The starting design was an 84-residue minibinder that laid its β-strands against a RidA family protein from Sar.

Target: MSKIVRMVTEDPRMSNIVIHGGVVYISGQVDMTQDDTAGQAKGILAKIDDLLAKAGTDKKSLLTAQIWLKEIDRDFVAMNEVWNAWLDPENKPVRATVQANMAKPNILVEIQVTAAASCSPSGDDGQAK

Starting binder: VKLDDLGAELSWRRRGNYVHLIARVPFSGDAAAAARAFRRMLRRNRRALRRVARQLKRRFPDAEFAVMLFDEDGELLGLEELHV

Predicted structure:
């Protein structure tokens, strides 16, 4: 039976990371500290890098990406420039990008990804002494 | 380093800004049992895990640390940040 591993947060509503069946599921990320979509996307992708690393994987293992934009006609090109600069071009996930009403008025973009989990770590870097 | 009550050797691996402390144990049970086993392992080995992390922090001063427990088949039983 496959186990479910959860990395919870202070948020009582959700986990940041769930790992099950060889897949890492990451909660949708936002970054309301930035004023425009490109800035929010950069901050979001840095958070995603950190969560992937925390889960023991990285963006080379991305499987899926969902992107929601508050203003898709205005921001699609700018968001894609940030995404393309961040993405590993040899390891592209499947992706959908749509316009949506966002949970808060200053959220201009939200990104949710899944990635392949690291299975048994056959490439350990060392033994603890 | 052998973990108390588990007999498992502790290893480590880097991923980005994280260093994961890794143990592998025989395990049979459901998801709730895996979570309980993981929490028990952390509780019993807290001092040893932190000592190892502090040693590794000298090599990797900017690293964050986490603990991973796997079963014999390579399935992840638990993952939690370790504050040093």
């Amino acid at each position: 039976m496959s186990k479910i591993v959860r990395m919870v947060t202070e948020d009582p509503r959700m986990s940041n990371i769930v790992i099950h069946g060889g897949v890492v599921y990451i909660s949708g990320q936002v970054d309301m500290t930035q004023d425009d979509t490109a800035g929010q996307a950069k901050g979001i992708l840095a958070k995603i890098d950190d969560l992937l690393a925390k889960a023991g994987t990285d963006k080379k293992s991305l499987l899926t990406a969902q992107i929601w934009l508050k203003e898709i006609d205005r921001d699609f090109v700018a968001m894609n420039e940030v995404w393309n600069a961040w993405l590993d071009p040899e390891n592209k996930p499947v992706r959908a990008t749509v316009q949506a009403n966002m949970a808060k008025p200053n959220i201009l973009v939200e990104i949710q990804v899944t990635a392949a989990a690291s299975c048994s770590p056959s490439g350990d870097d060392g033994q603890a002494k | 380093v052998k973990l108390d009550d588990l007999g498992a050797e502790l290893s480590w691996r880097r991923r980005g800004n994280y260093v994961h402390l890794i143990a592998r144990v025989p395990f049979s049970g459901d998801a709730a049992a895996a979570a309980r086993a993981f929490r028990r392992m952390l509780r019993r080995n807290r001092r040893a895990l932190r000592r190892v992390a502090r040693q590794l922090k000298r090599r990797f001063p900017d690293a964050e640390f986490a603990v991973m427990l796997f079963d014999e088949d390579g399935e992840l039983l638990g993952l939690e940040e370790l504050h040093v």

The binder's first strand ran alongside the target's C-terminal tail, with backbone hydrogen bonds to D125 and G126. Its second strand met the target's helix end at A53 and K54, while binder residues L76 and L79 covered a nonpolar patch formed by the target's V5, M7, I19 and A55.

All structures and binding effects here are computed estimates that experiments would have to confirm. Each design was compared with the best so far, called the reference, and every mutation is in the binder.

## Design 1: S11→R

S11, on the first strand, hydrogen-bonded to the target's D124 and touched Q127. The way I saw it, S11→R was a non-event for predicted binding. The arginine formed a salt bridge with D124, but the binder's R24 lost its own, so the trade probably cancelled out. The starting design remained the reference.

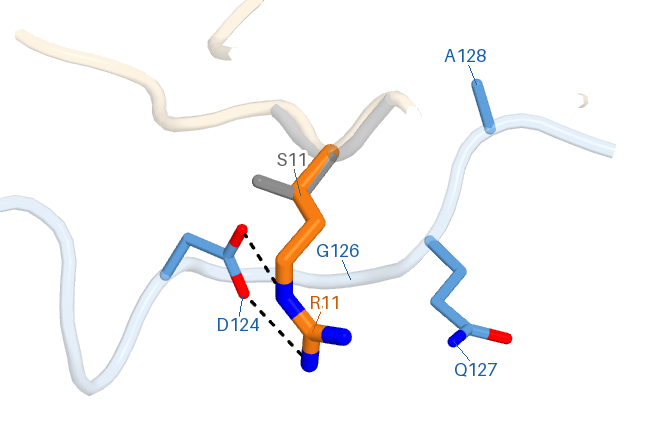
S11→R near the target's D124 and Q127, with the old side chain gray, the new one orange and target residues blue. Each close-up shows one of several predicted models, with close polar atoms joined by dashes; the description keeps to bonds found in a majority of the models.

## Design 2: L76→I

L76 sat in a loop against the target's V5 and I19. When introduced into this binder, L76→I had no real effect on predicted binding and was not kept. Isoleucine, equally large and nonpolar, touched the same residues.

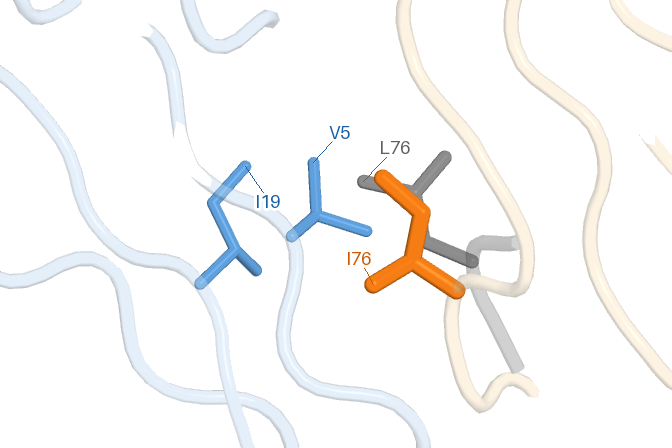
L76→I with the target's V5 and I19.

## Design 3: Y18→D

Y18, on the second strand, rested on the target's A53 and K54. My read on Y18→D was a large loss in predicted affinity, and it was dropped. No reliable bound structure emerged. Aspartate lacks the ring's broad surface, and its charge may have been unwelcome near the target's D50.

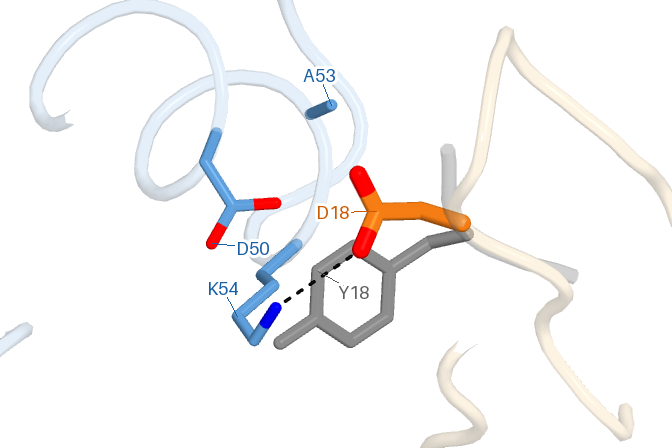
Y18→D with the target's D50, A53 and K54.

## Design 4: V1→L

V1 touched the target's A128 and K129 and shared a backbone hydrogen bond with A128. With V1→L, the predicted outcome for binding was no change, so the reference stood. Leucine preserved these contacts, as one might expect where the hydrogen bond needs no side chain.

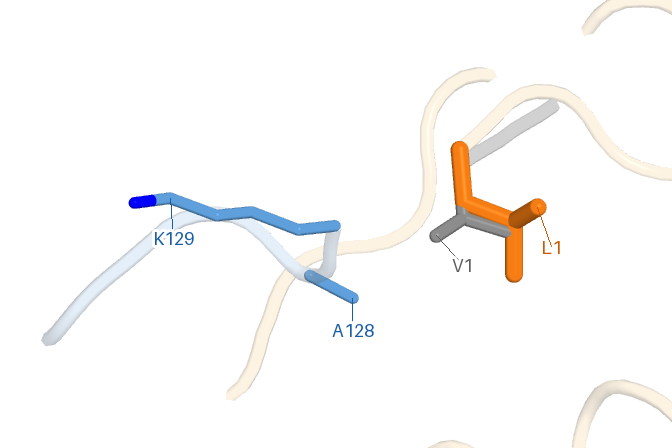
V1→L with the target's A128 and K129.

## Design 5: A31→S

Next came A31→S, in the second helix, where alanine only grazed the target's K3 and I4. Predicted binding was enhanced, and this design became the reference. Serine hydrogen-bonded to the backbone of the target's I4. A small hydroxyl probably suited this spot because it could reach a polar partner without crowding it.

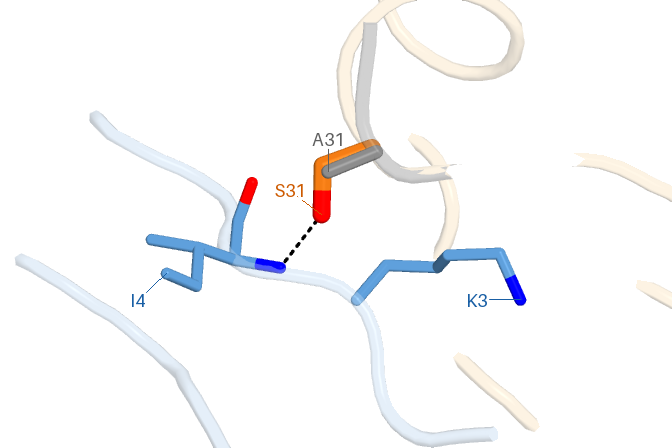
A31→S with the target's K3 and I4.

## Design 6: L79→P

L79, on the fourth strand, lay against the target's M7 and A55. As I saw it, L79→P was a large loss for predicted binding, and it was discarded. Proline still touched both and reached the target's I19, but the binder's V1 lost hold of the tail. Proline has no backbone NH and fits strands poorly, so it may have distorted the sheet.

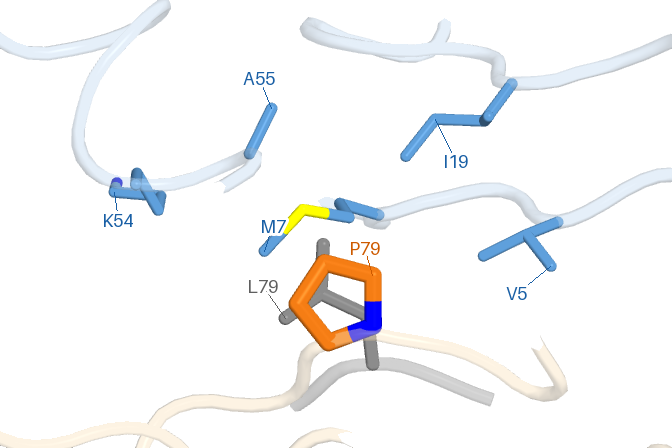
L79→P with the target's M7, I19 and A55.

## Design 7: G16→D, R51→W, L79→K

Loop residue G16 skimmed the target's A53, helical R51 barely reached its K129, and L79 covered its M7 and A55. Introduced together, G16→D, R51→W and L79→K severely impaired predicted binding, and none was kept. The complex could not be modelled with confidence. A charged lysine on the nonpolar patch is a plausible cause, though either companion could have contributed.

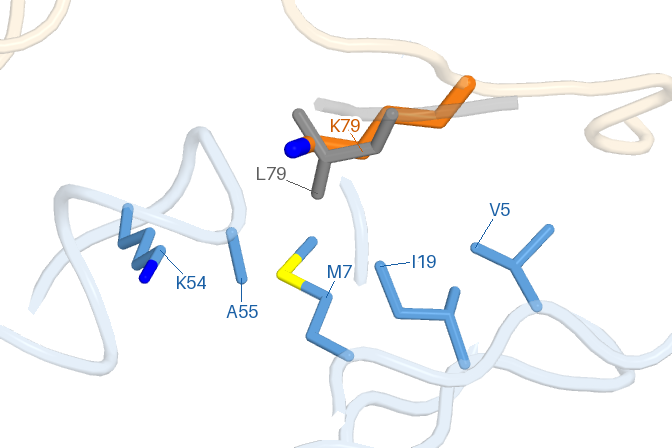
L79→K with the target's M7, I19 and A55.

## Design 8: Y18→F, H20→F, E72→D

Y18 lay on the target's A53 and K54, H20 hydrogen-bonded to their backbone, and loop residue E72 had no lasting partner. My read on Y18→F, H20→F and E72→D was a probable loss in predicted affinity, so the reference stayed.

F18 kept the tyrosine's packing, and D72 remained unengaged. F20 touched the target's K54 and G56 but could not supply histidine's hydrogen bonds. That may explain the decline, although no mutation was tested alone.

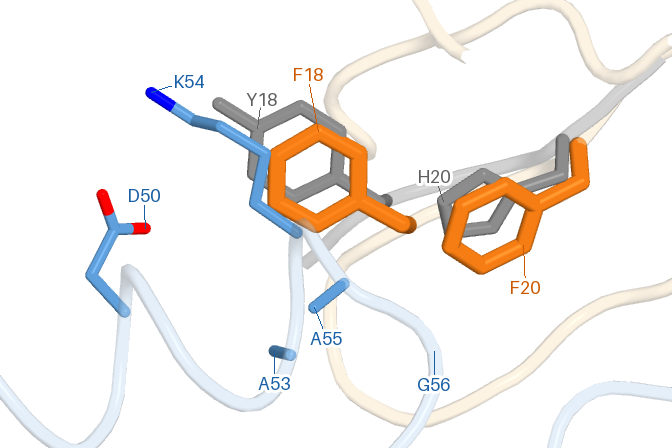
H20→F and Y18→F with the target's D50, A53, K54 and G56.

## Design 9: Y18→H, L76→A, E80→A

Y18 covered the target's A53 and K54, L76 met its V5 and I19, and E80 brushed its M7. The mutations were Y18→H, L76→A and E80→A. The predicted outcome for binding was essentially no change, and they were set aside.

H18 retained the packing and hydrogen-bonded to the target's D50, A76 lost most of its contact, and A80 stayed peripheral. A polar ring seemed acceptable at 18, though a gain there could have masked a loss at 76.

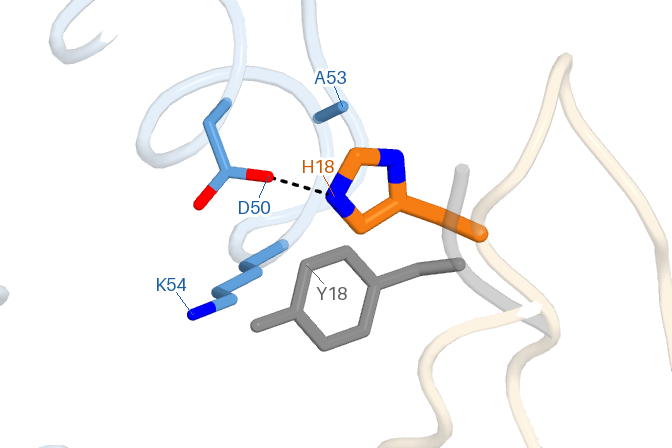
Y18→H with the target's D50, A53 and K54.

## Design 10: S11→R

Here S11→R was examined with S31 in place, again replacing a serine that bonded to the target's D124 and touched Q127. Predicted binding was unaffected, and the reference held. This time arginine only skimmed the tail. The binder's E9 gained a hydrogen bond to the target's Q127 while W12 lost one to its D125, suggesting another even trade.

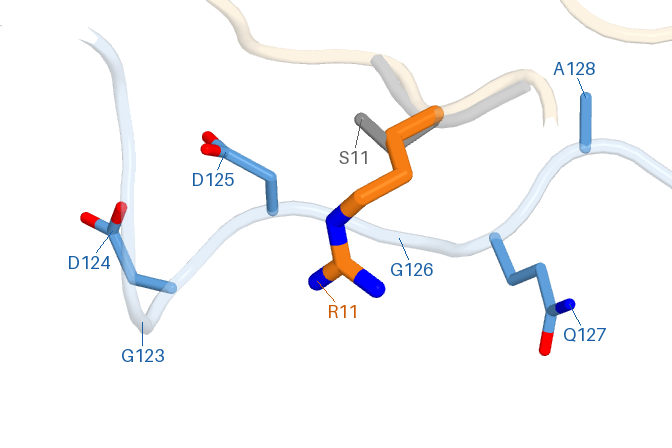
S11→R with the target's G123 through A128.

## Design 11: S11→F, Y18→N, Q55→Y

S11 engaged the target's D124 and Q127, Y18 its A53 and K54, and helical Q55 just reached its K129. To my eye, S11→F, Y18→N and Q55→Y together were a loss for predicted binding, and they were dropped.

F11 lay on the target's G126 and Q127 without the D124 hydrogen bond, N18 touched only A53, and Y55 found no stable partner. Losing the ring at 18 would fit the aspartate result, but the blame cannot be assigned.

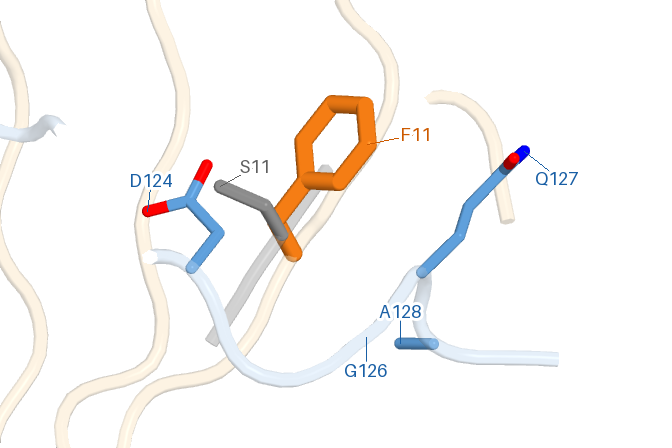
S11→F with the target's D124, G126 and Q127.

## Design 12: L79→F

L79 was seated on the target's M7 and A55. When introduced, L79→F impaired predicted binding, so leucine stayed. The ring reached the target's V5, M7, I17 and I19 but left A55. Broader contact did not help, perhaps because the bulkier side chain fitted the patch less well.

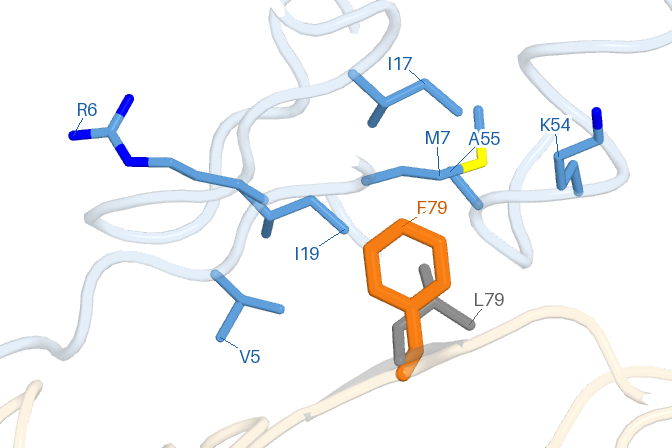
L79→F with the target's V5, M7, I17, I19 and A55.

## Design 13: L10→M, R13→V, A34→R

L10 held the target's A128 through packing and a backbone hydrogen bond, R13 formed a salt bridge with its D124, and A34 touched its K3. My read on L10→M, R13→V and A34→R was a steep fall in predicted affinity, and all were discarded.

No dependable pose was found. Valine could not pair with the acidic tail, and R34 would put positive charge beside the target's K3, but these possible causes were not separated.

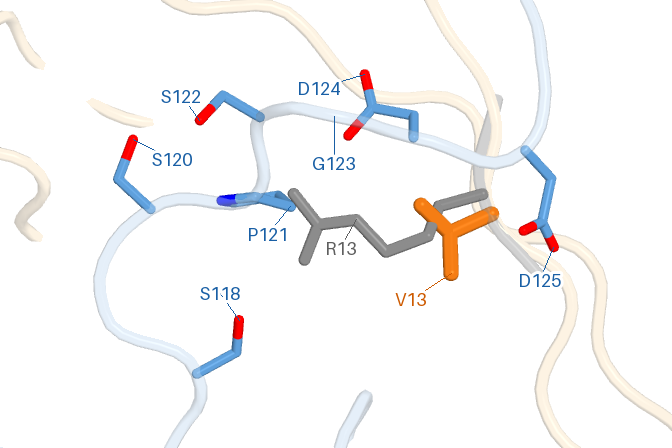
R13→V with the target's S118, P121, D124 and D125.

## Design 14: S11→R, A66→M, L76→I

S11 contacted the target's D124 and Q127, A66 on the third strand had no regular partner, and L76 met the target's V5 and I19. With S11→R, A66→M and L76→I, the predicted outcome for binding was an improvement, and all three entered the reference.

M66 reached the target's M7 and K54, while R11 grazed the tail and I76 kept leucine's contacts. Since S11→R and L76→I had each been neutral, methionine's long, flexible nonpolar chain is the likeliest contributor, though it was never tested alone.

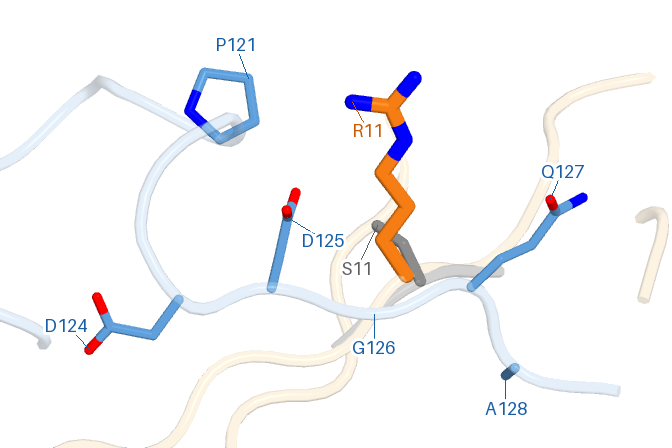
S11→R with the target's P121 and D124 through A128.

## Design 15: I76→V

I76→V shortened the side chain resting on the target's V5 and I19. Predicted binding was unaffected, and isoleucine was retained. Valine still reached both residues, suggesting some freedom in size here.

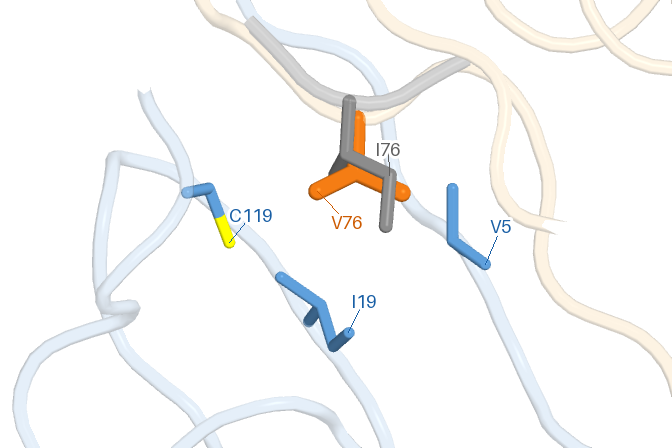
I76→V with the target's V5, I19 and C119.

## Design 16: L42→V

L42, in the second helix, made no sustained contact with the target. The way I saw it, L42→V was a gain for predicted binding, and it joined the reference.

Valine made no sustained contact either. The binder's R11, W12 and R13 gained hydrogen bonds to the target's backbone at D125, Q127 and C119 respectively, while other contacts, including R15's salt bridge to the target's D58, disappeared. Altered packing within the binder is possible, but the contacts give no clear explanation.

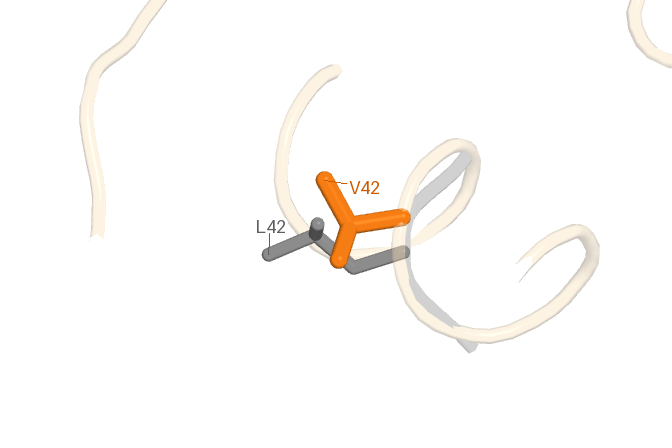
L42→V, with no target residue close enough to draw.

## Design 17: L77→F

L77, on the fourth strand, lightly touched the target's K3 and V5. Introducing L77→F had no appreciable effect on predicted binding, and it was not kept. The ring settled against K3, but the binder's E75 lost its hydrogen bond to that residue's backbone, possibly offsetting the gain.

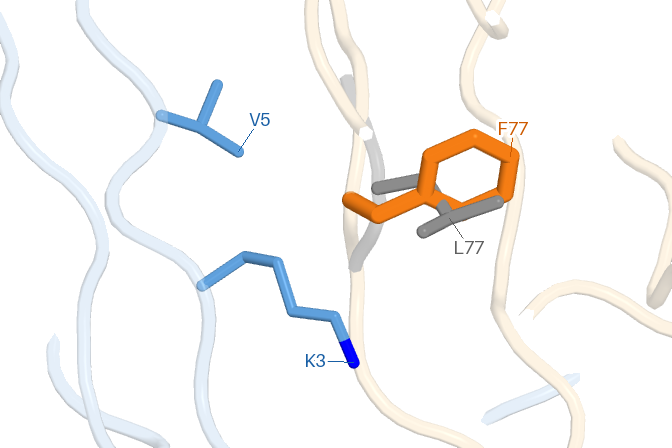
L77→F with the target's K3 and V5.

## Design 18: R24→K

R24, on the second strand, hydrogen-bonded to the target's S120. My read on R24→K was probably no real difference in predicted affinity, so arginine stayed. Lysine kept the charge but only brushed the target's S120 and P121, suggesting that the hydrogen bond contributed little.

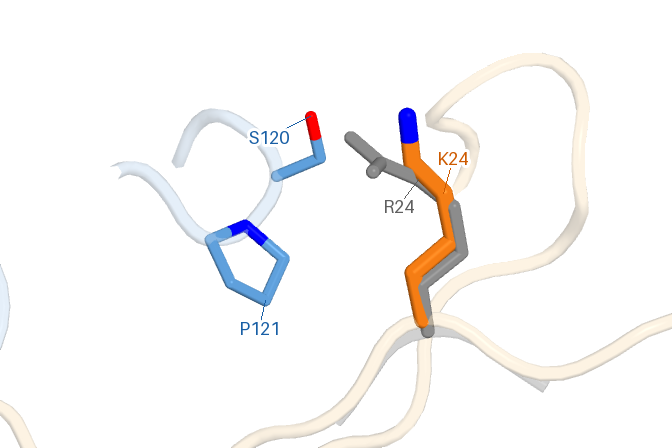
R24→K with the target's S120 and P121.

## Design 19: F70→D

F70, on the third strand, lay across the target's S118, C119, S120 and P121. With F70→D, the predicted outcome for binding was a sharp decline, and it was rejected. Aspartate held none of these contacts, and the binder's R11 and R13 lost hydrogen bonds to the target's D125 and S118. The ring probably provided a platform for the tail that a short, charged side chain could not.

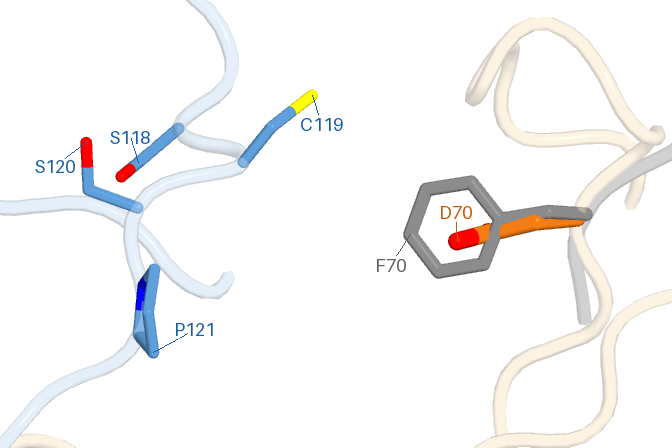
F70→D with the target's S118 through P121.

## What the predictions favor

The best design was design 16, carrying S11→R, A31→S, L42→V, A66→M and L76→I. It was predicted to bind far better than the start, with a confidently modelled interface.

Final binder: VKLDDLGAELRWRRRGNYVHLIARVPFSGDSAAAARAFRRMVRRNRRALRRVARQLKRRFPDAEFMVMLFDEDGEILGLEELHV

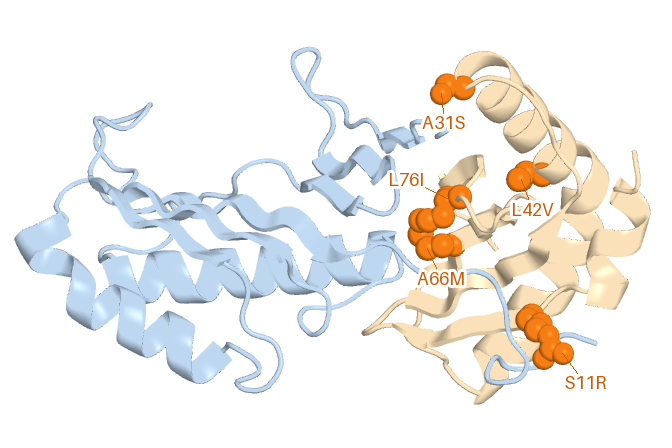
The final complex, with the target pale blue, the binder pale orange and side chains that differ from the start as orange spheres.

The predictions favor well-fitted packing at three binder positions: phenylalanine at 70 against the target's S118 through P121, leucine at 79 on its M7 and A55, and a ring such as tyrosine at 18 on its A53 and K54. They disfavor aspartate at 18 or 70, and proline or phenylalanine at 79.

Around these, they favor serine at 31 to reach the target's I4 backbone and, for unclear reasons, valine at 42. Evidence from combined mutations also supports methionine at 66 beside the target's M7 and K54, histidine at 20 to bond with the backbone at the helix end, and arginine at 13 for the acidic tail. Binder positions 1, 24, 76 and 77 tolerated conservative swaps, and 11 accepted serine or arginine. This target appears to want nonpolar side chains sized to its patches, bordered by polar groups that meet its exposed backbone.